Fitting a minibinder to a greasy strand among charges

A binder for this site has to cover a small hydrophobic patch while getting along with the charged groups around it. The target is an N-acetyltransferase ESCO zinc-finger domain-containing protein from Pseudomonas. Its Phe76, Ile77 and Phe78 lie on a strand, with an acid-rich loop to one side and helices bearing Arg113, Arg147, Asp151 and His154 to the other. All structures and binding outcomes here are computed, not measured.

Target sequence: MQITSIHIKQVKRLAKQLESIYPTLKMGQRLDKAATQYLGIRNYHEVHCLYDKWVMLHVHPSEDADRVSKCAYCEFIFAPDIKENLQSHRKIHEQFHEACVSLGYQPGNYVRRELMKRDGREQAESGQSVEIRVEGVLILLRGWFDRSLADAIHGKYWRKHPTFEAYVAMIQDTVGSSYHDLQRILKERYGYLPCVIQAGNSYWYPEHD

The starting design, which has 73 residues and meets the target mainly through its third and fourth helices, is the current lead as we begin: MIDLSEIIDAATGSSIDDFVPFFRAMMASGPFSSPKSSFRFLAESLSDSDDDDRRQHIKDLFIYLLRRLLRRR

Does mutating arginine 54 to glutamine and arginine 68 to tryptophan weaken predicted binding?

Result: No, it is predicted to be about equivalent, and the starting design stays. Both mutations in the binder's fourth helix give up salt bridges, to the target's Asp151 and Asp81 respectively. Gln54 finds no lasting partner, while Trp68 lies against target Arg67. A new hydrogen bond from binder Ser47 to target Asp151 may offset some of the loss.

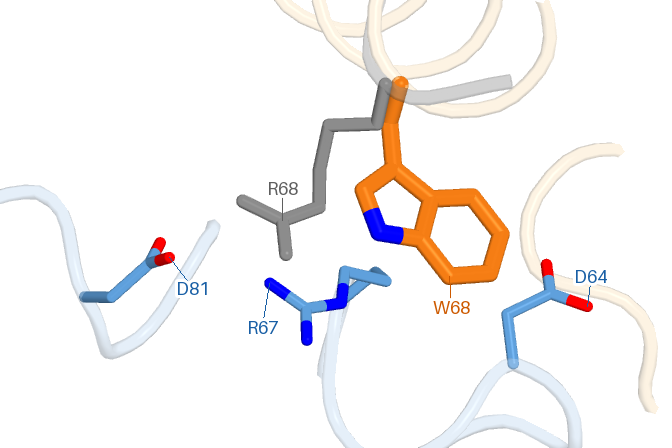
Arginine 68 to tryptophan near target Arg67 and Asp81, with the old side chain gray, the new one orange and target residues blue. Each close-up shows one of several predicted models, with close polar atoms joined by dashes; the description keeps to bonds found in a majority of the models.

Is the variant with serine 37 to arginine and aspartate 50 to serine a poorer binder than the current lead?

Result: No, it is predicted to bind better, and both mutations carry forward. In the third helix, position 37 trades packing on target Asp64 for hydrogen bonds with Pro61 and Asp66. Loop position 50 switches its hydrogen bond from target Tyr205 to Asp151. Adding positive charge and removing negative charge plausibly suits these acidic surroundings, though neither mutation can be credited alone.

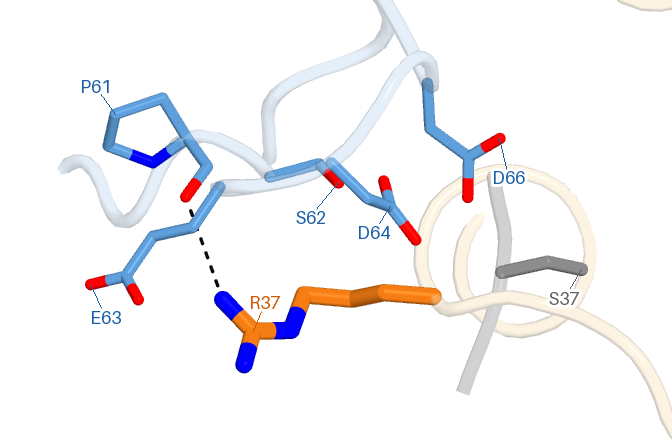
Serine 37 to arginine beside target Pro61, Asp64 and Asp66.

Does the tyrosine 64 to threonine variant gain or lose affinity?

Result: It loses predicted affinity and is dropped. From the fourth helix, the tyrosine rests on target Arg67, Ala79 and Ile82 and hydrogen bonds to Asp81. Threonine only grazes Ile82. It keeps a hydroxyl but apparently lacks the reach and surface of the ring.

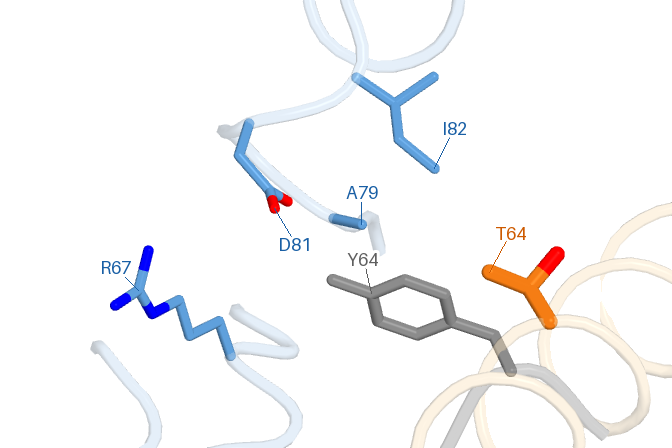
Tyrosine 64 to threonine near target Ala79, Asp81 and Ile82.

Would glutamate 44 to alanine with arginine 54 to tyrosine make the binder better?

Result: Probably not; it looks far worse in the prediction. Binder Glu44 had paired with target Lys70 and leaned on Tyr110, and alanine does neither. Tyr54 settles on target Phe76, giving up the arginine's contacts with Asp151 and His154. Either mutation, or both, could be responsible.

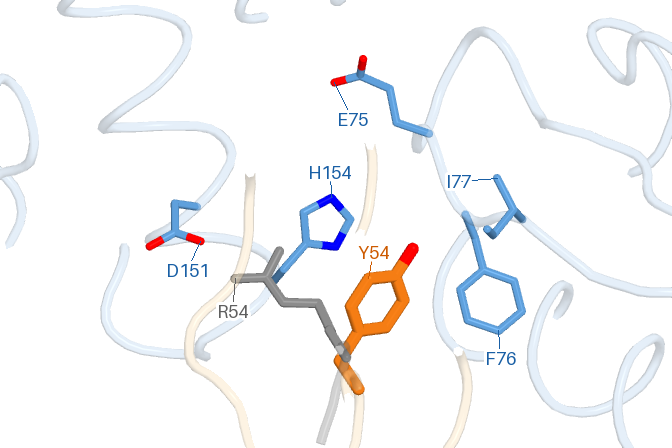
Arginine 54 to tyrosine among target Phe76, Asp151 and His154.

Do serine 49 to threonine and leucine 69 to glutamine make a weaker binder?

Result: Not weaker, just equivalent by prediction, so the current lead stands. Loop residue Ser49 only brushed target Tyr203, whereas threonine hydrogen bonds to it through the backbone and also bonds to Asp151. Position 69 stays out of steady contact. The added bonds bring no evident benefit.

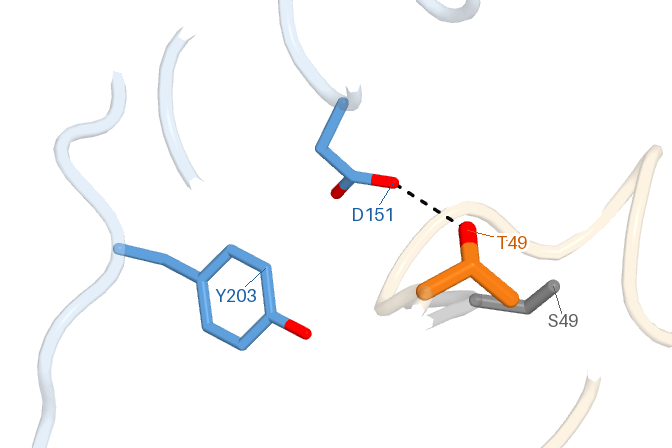
Serine 49 to threonine beside target Asp151 and Tyr203.

Is a variant combining leucine 42 to tyrosine, serine 49 to alanine and arginine 72 to serine a poorer binder?

Result: Yes, it is predicted to be much poorer, and no reliable bound arrangement emerges. Binder Leu42 had lightly touched target Val68 and Ile77, Ser49 had grazed Tyr203, and Arg72 had rested on Ala65. Tyrosine might be too bulky at position 42, but the three mutations cannot be separated.

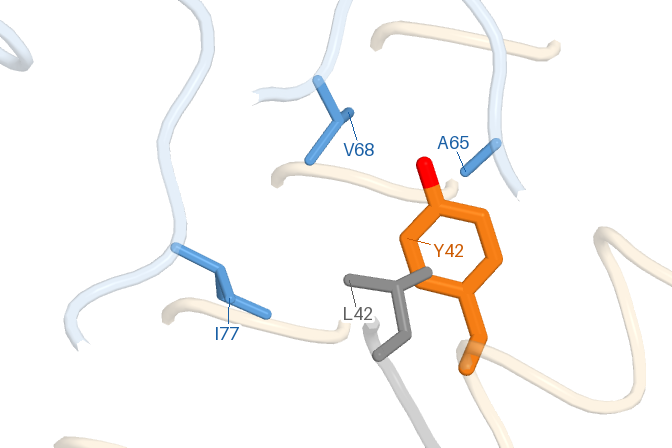
Leucine 42 to tyrosine near target Val68 and Ile77.

Does arginine 72 to glutamate raise or lower affinity?

Result: Neither; predicted affinity is about unchanged, and arginine stays. This residue at the binder's tail exchanges packing on target Ala65 for a salt bridge with Arg67. The target loop offers both acids and a base, which may be why either charge is acceptable.

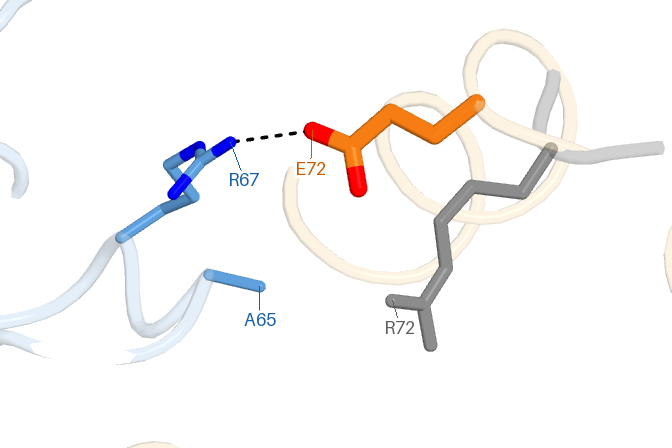
Arginine 72 to glutamate near target Ala65 and Arg67.

Would lysine 36 to serine, phenylalanine 41 to leucine and leucine 65 to valine improve the binder?

Result: Probably, yes; predicted binding improves, and this variant becomes the current lead. All three side chains shrink. Ser36 and Val65 now only skim target Asp66 and Val68 respectively, and Leu41 keeps target Lys70 but leaves Ser69. These lighter contacts do not explain the gain. The binder may seat differently, since its Asp48 gains a salt bridge to target Arg147 and its Ser47 a backbone hydrogen bond there.

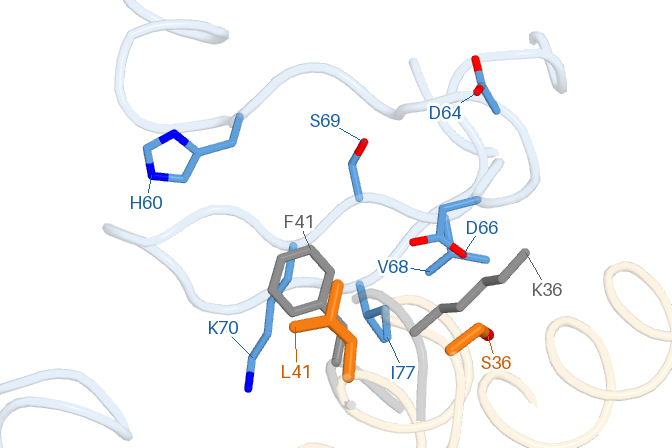
Phenylalanine 41 to leucine and lysine 36 to serine near target Asp66, Ser69 and Lys70.

Is binding weakened by leucine 42 to phenylalanine, tyrosine 64 to leucine and arginine 72 to isoleucine?

Result: Yes, predicted binding is far weaker, with no dependable placement on the target. In the current lead, Leu42 sits on target Ile77, Tyr64 on Ala79 and Ile82, and Arg72 against Asp64 and Ala65. Losing Tyr64 was costly before, and an aromatic at position 42 again accompanies a collapse, but neither is isolated here.

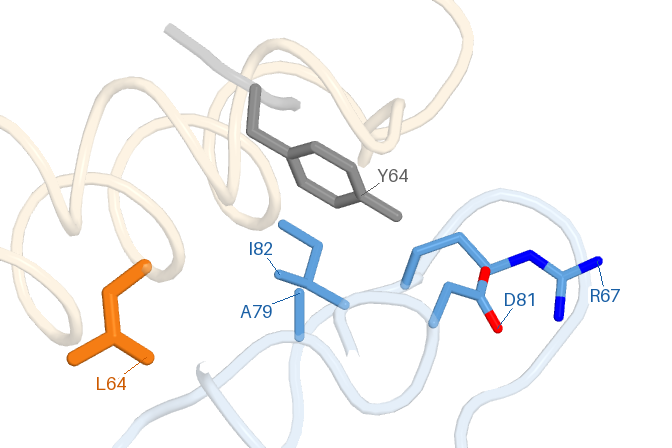
Tyrosine 64 to leucine, overlaid on the earlier design's pose, near target Ala79, Asp81 and Ile82.

Is the variant with arginine 37 to serine and leucine 42 to isoleucine poorer than the current lead?

Result: No, it is predicted to be equivalent and is not adopted. Ser37 replaces the arginine's hydrogen bond to the backbone of target Val68 with bonds to Ser62 and Asp64. Ile42 has a lighter hold on target Ile77. The target loop seems able to accept more than one polar partner.

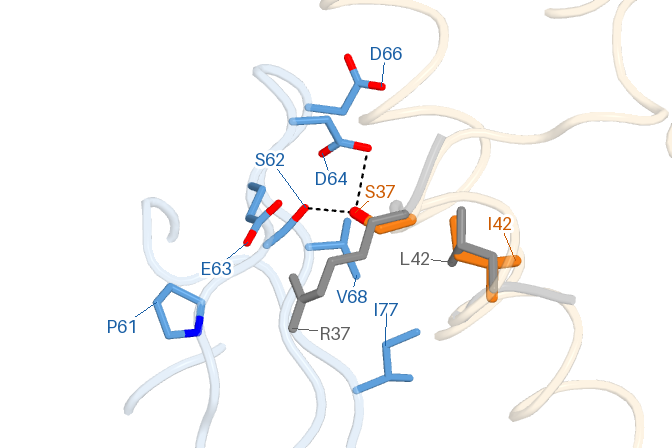
Arginine 37 to serine and leucine 42 to isoleucine near target Ser62, Asp64, Val68 and Ile77.

Does the serine 45 to isoleucine variant gain or lose affinity?

Result: It loses a great deal of predicted affinity. Ser45, in the third helix, sits against target Ile77, and isoleucine keeps that contact while adding Lys70. A greasy partner for Ile77 sounds sensible, but the branched side chain probably crowds a close approach. Binder Asp48 also ends up near the like charge of target Glu114.

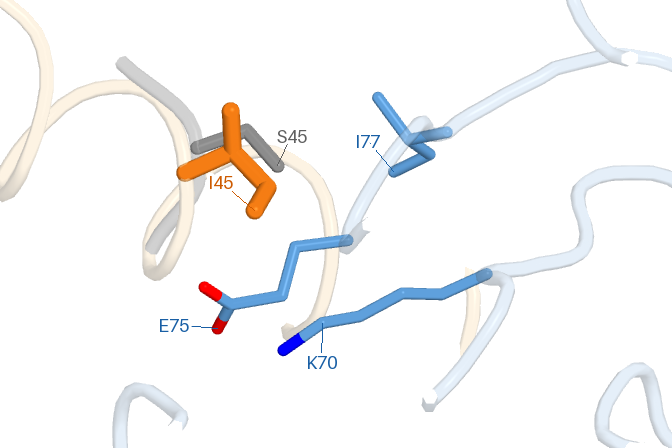
Serine 45 to isoleucine beside target Lys70, Glu75 and Ile77.

Would arginine 54 to leucine make the binder better?

Result: Probably not; the prediction looks unchanged, and arginine is retained. Leucine abandons the salt bridge to target Asp151 and the packing on His154, and makes only glancing contact with Phe76. In this design, the arginine's contacts appear dispensable.

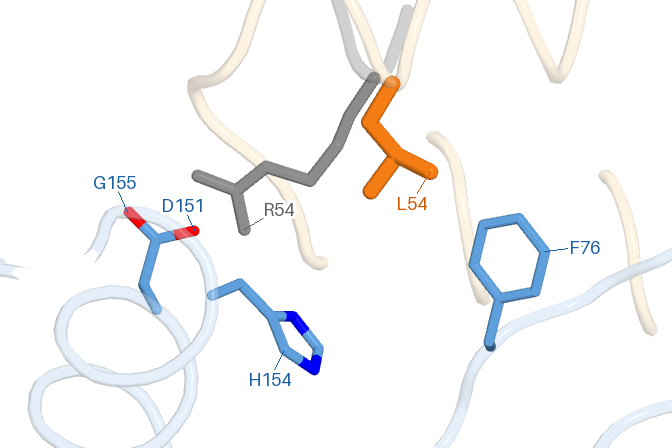
Arginine 54 to leucine near target Phe76, Asp151 and His154.

Does leucine 69 to glutamine, on its own, weaken the binder?

Result: No, predicted binding is comparable, and the current lead holds. The leucine, late in the fourth helix, has no regular target partner, while glutamine hydrogen bonds to target Asp66. A bond at the rim competes with water and may therefore add little.

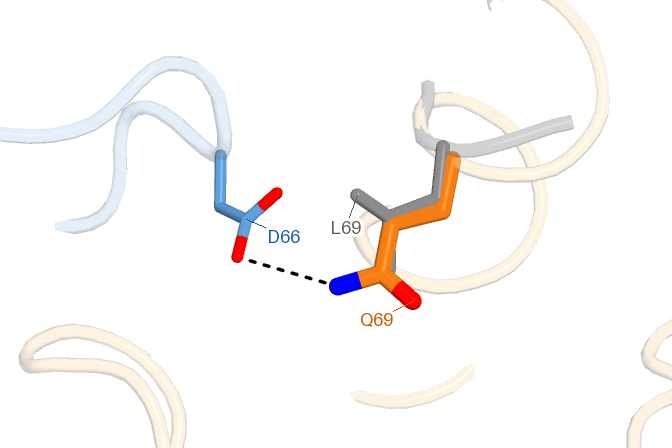
Leucine 69 to glutamine beside target Asp66.

Is the aspartate 48 to glutamate variant a poorer binder?

Result: No, it is computed to be an equivalent one and is set aside. Either acid in this third-helix position forms salt bridges with target Arg113 and Arg147 and lies on Tyr110. Glutamate swaps one unfavorable neighbor, target Glu75, for another, Glu114. Charge seems to matter more here than length.

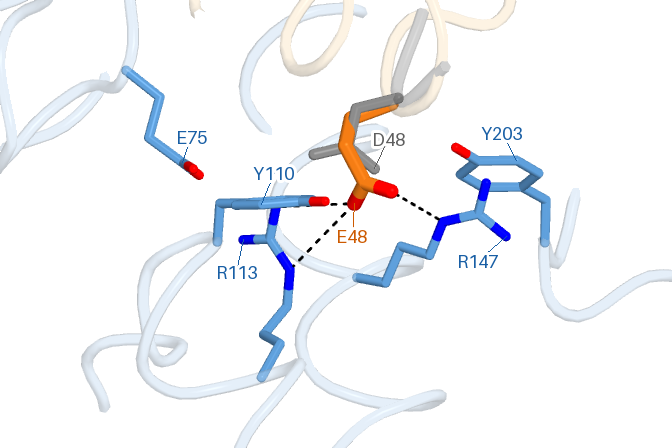
Aspartate 48 to glutamate among target Glu75, Tyr110, Arg113 and Arg147.

Does serine 38 to lysine gain or lose affinity?

Result: Neither, according to the prediction, so serine stays. Both residues lie against target Asp66 and Val68 from the third helix. Lysine moves the hydrogen bond from target Asp66 to the backbone of Ala65, and its charge finds no salt bridge, making this apparently an even trade.

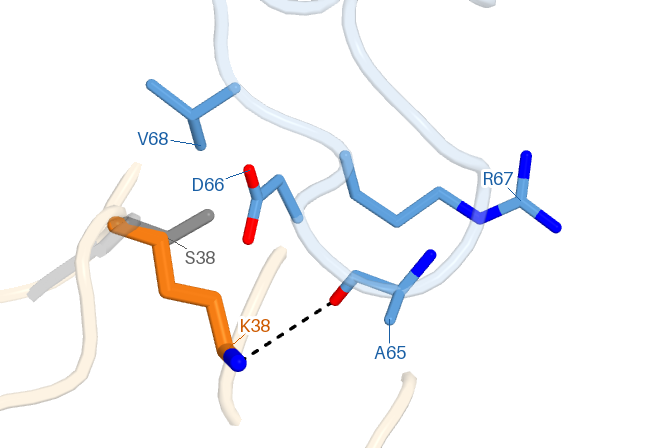
Serine 38 to lysine beside target Ala65, Asp66 and Val68.

Would aspartate 51 to leucine make the binder better?

Result: Probably, yes; it is predicted to bind better and becomes the current lead. The aspartate, in the loop between the third and fourth helices, had no consistent target contact. Leucine packs against target Asp151 and His154, likely adding buried surface while removing a negative charge near an acid. Binder Ser49 gains a hydrogen bond to target Asp151, although binder Asp48 loses its salt bridge to Arg147.

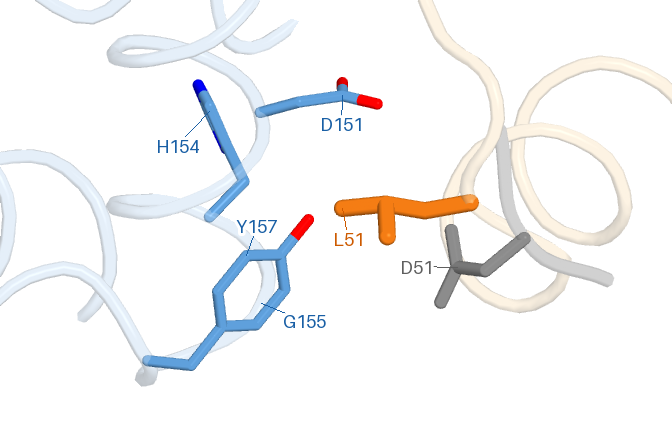
Aspartate 51 to leucine near target Asp151, His154 and Tyr157.

Do serine 49 to threonine and arginine 54 to leucine together weaken this binder?

Result: Yes, predicted binding is much weaker, and the complex cannot be modelled with confidence. Both mutations were tolerated earlier, but the neighborhood has changed. In the current lead, Ser49 bonds to target Asp151, while Arg54 hydrogen bonds to His154 and the backbone of Glu75, which a leucine side chain cannot do.

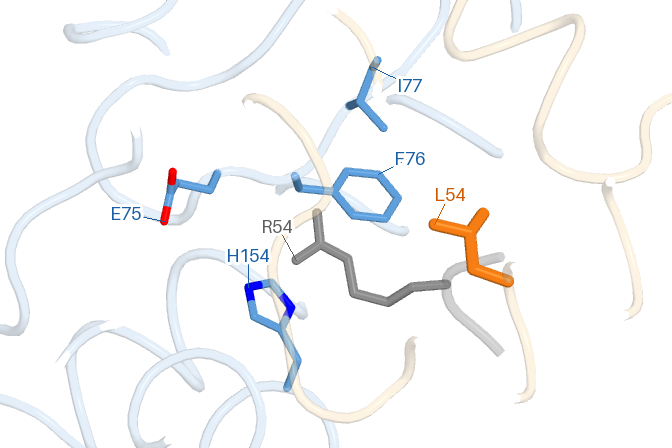
Arginine 54 to leucine, overlaid on the earlier design's pose, near target Glu75, Phe76 and His154.

Is the variant with only arginine 54 to leucine poorer than the current lead?

Result: Yes, it is predicted to be far poorer. Leu54 keeps no stable target contact, the binder shifts, and distant binder Arg37 loses its hold on target Asp66 and Val68. This mutation alone is enough for a large loss, yet it was neutral before Leu51 arrived. The binder seems to have come to depend on the arginine's new hydrogen bonds.

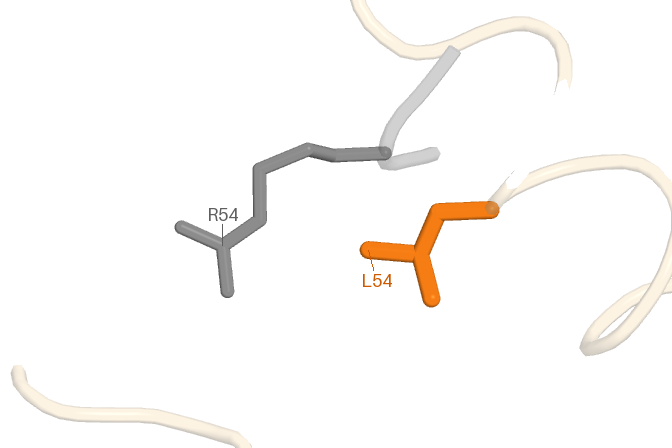
Arginine 54 to leucine with the old binder overlaid on the new pose, where no target residue is near enough to draw.

The best design overall carries Ser36, Arg37, Leu41, Ser50, Leu51 and Val65. It is predicted to bind far better than the starting design, with a confidently modelled interface: MIDLSEIIDAATGSSIDDFVPFFRAMMASGPFSSPSRSFRLLAESLSDSSLDDRRQHIKDLFIYVLRRLLRRR

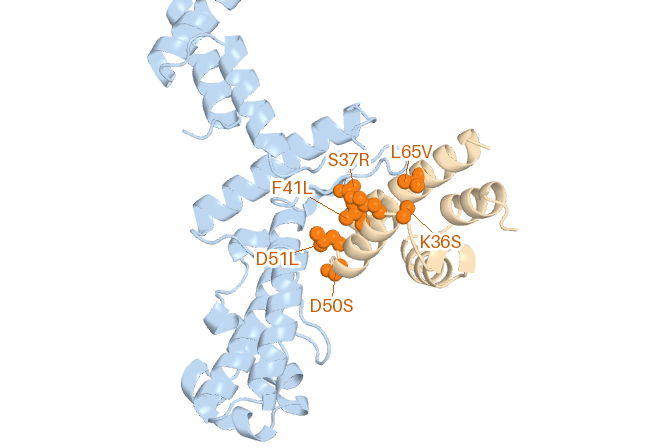
The final complex, with the target pale blue, the binder pale orange and side chains that differ from the start as orange spheres.

So what does this target want? Over its strand, the predictions favor a close fit: small Ser45 and aliphatic Leu42 on target Ile77, with binder His57 and Leu61 covering Phe76 through Ala79. They favor Tyr64 reaching target Ala79, Asp81 and Ile82, and an acid of either length at position 48 facing target Arg113. Near target Asp151 and His154, they favor neutral Ser50 and Leu51 in place of aspartates, with Arg54 retained once Leu51 is present. Binder positions 37 and 38 hydrogen bond to the target's acidic loop and accept different polar residues, while 69 and 72 are fairly forgiving.

The predictions argue against a bulky branched residue at 45 and against shrinking Tyr64. Aromatics at 42 and the loss of Glu44 also deserve caution, though these appear only alongside other mutations. And a mutation that looks harmless in one design needs another look whenever its neighbors change.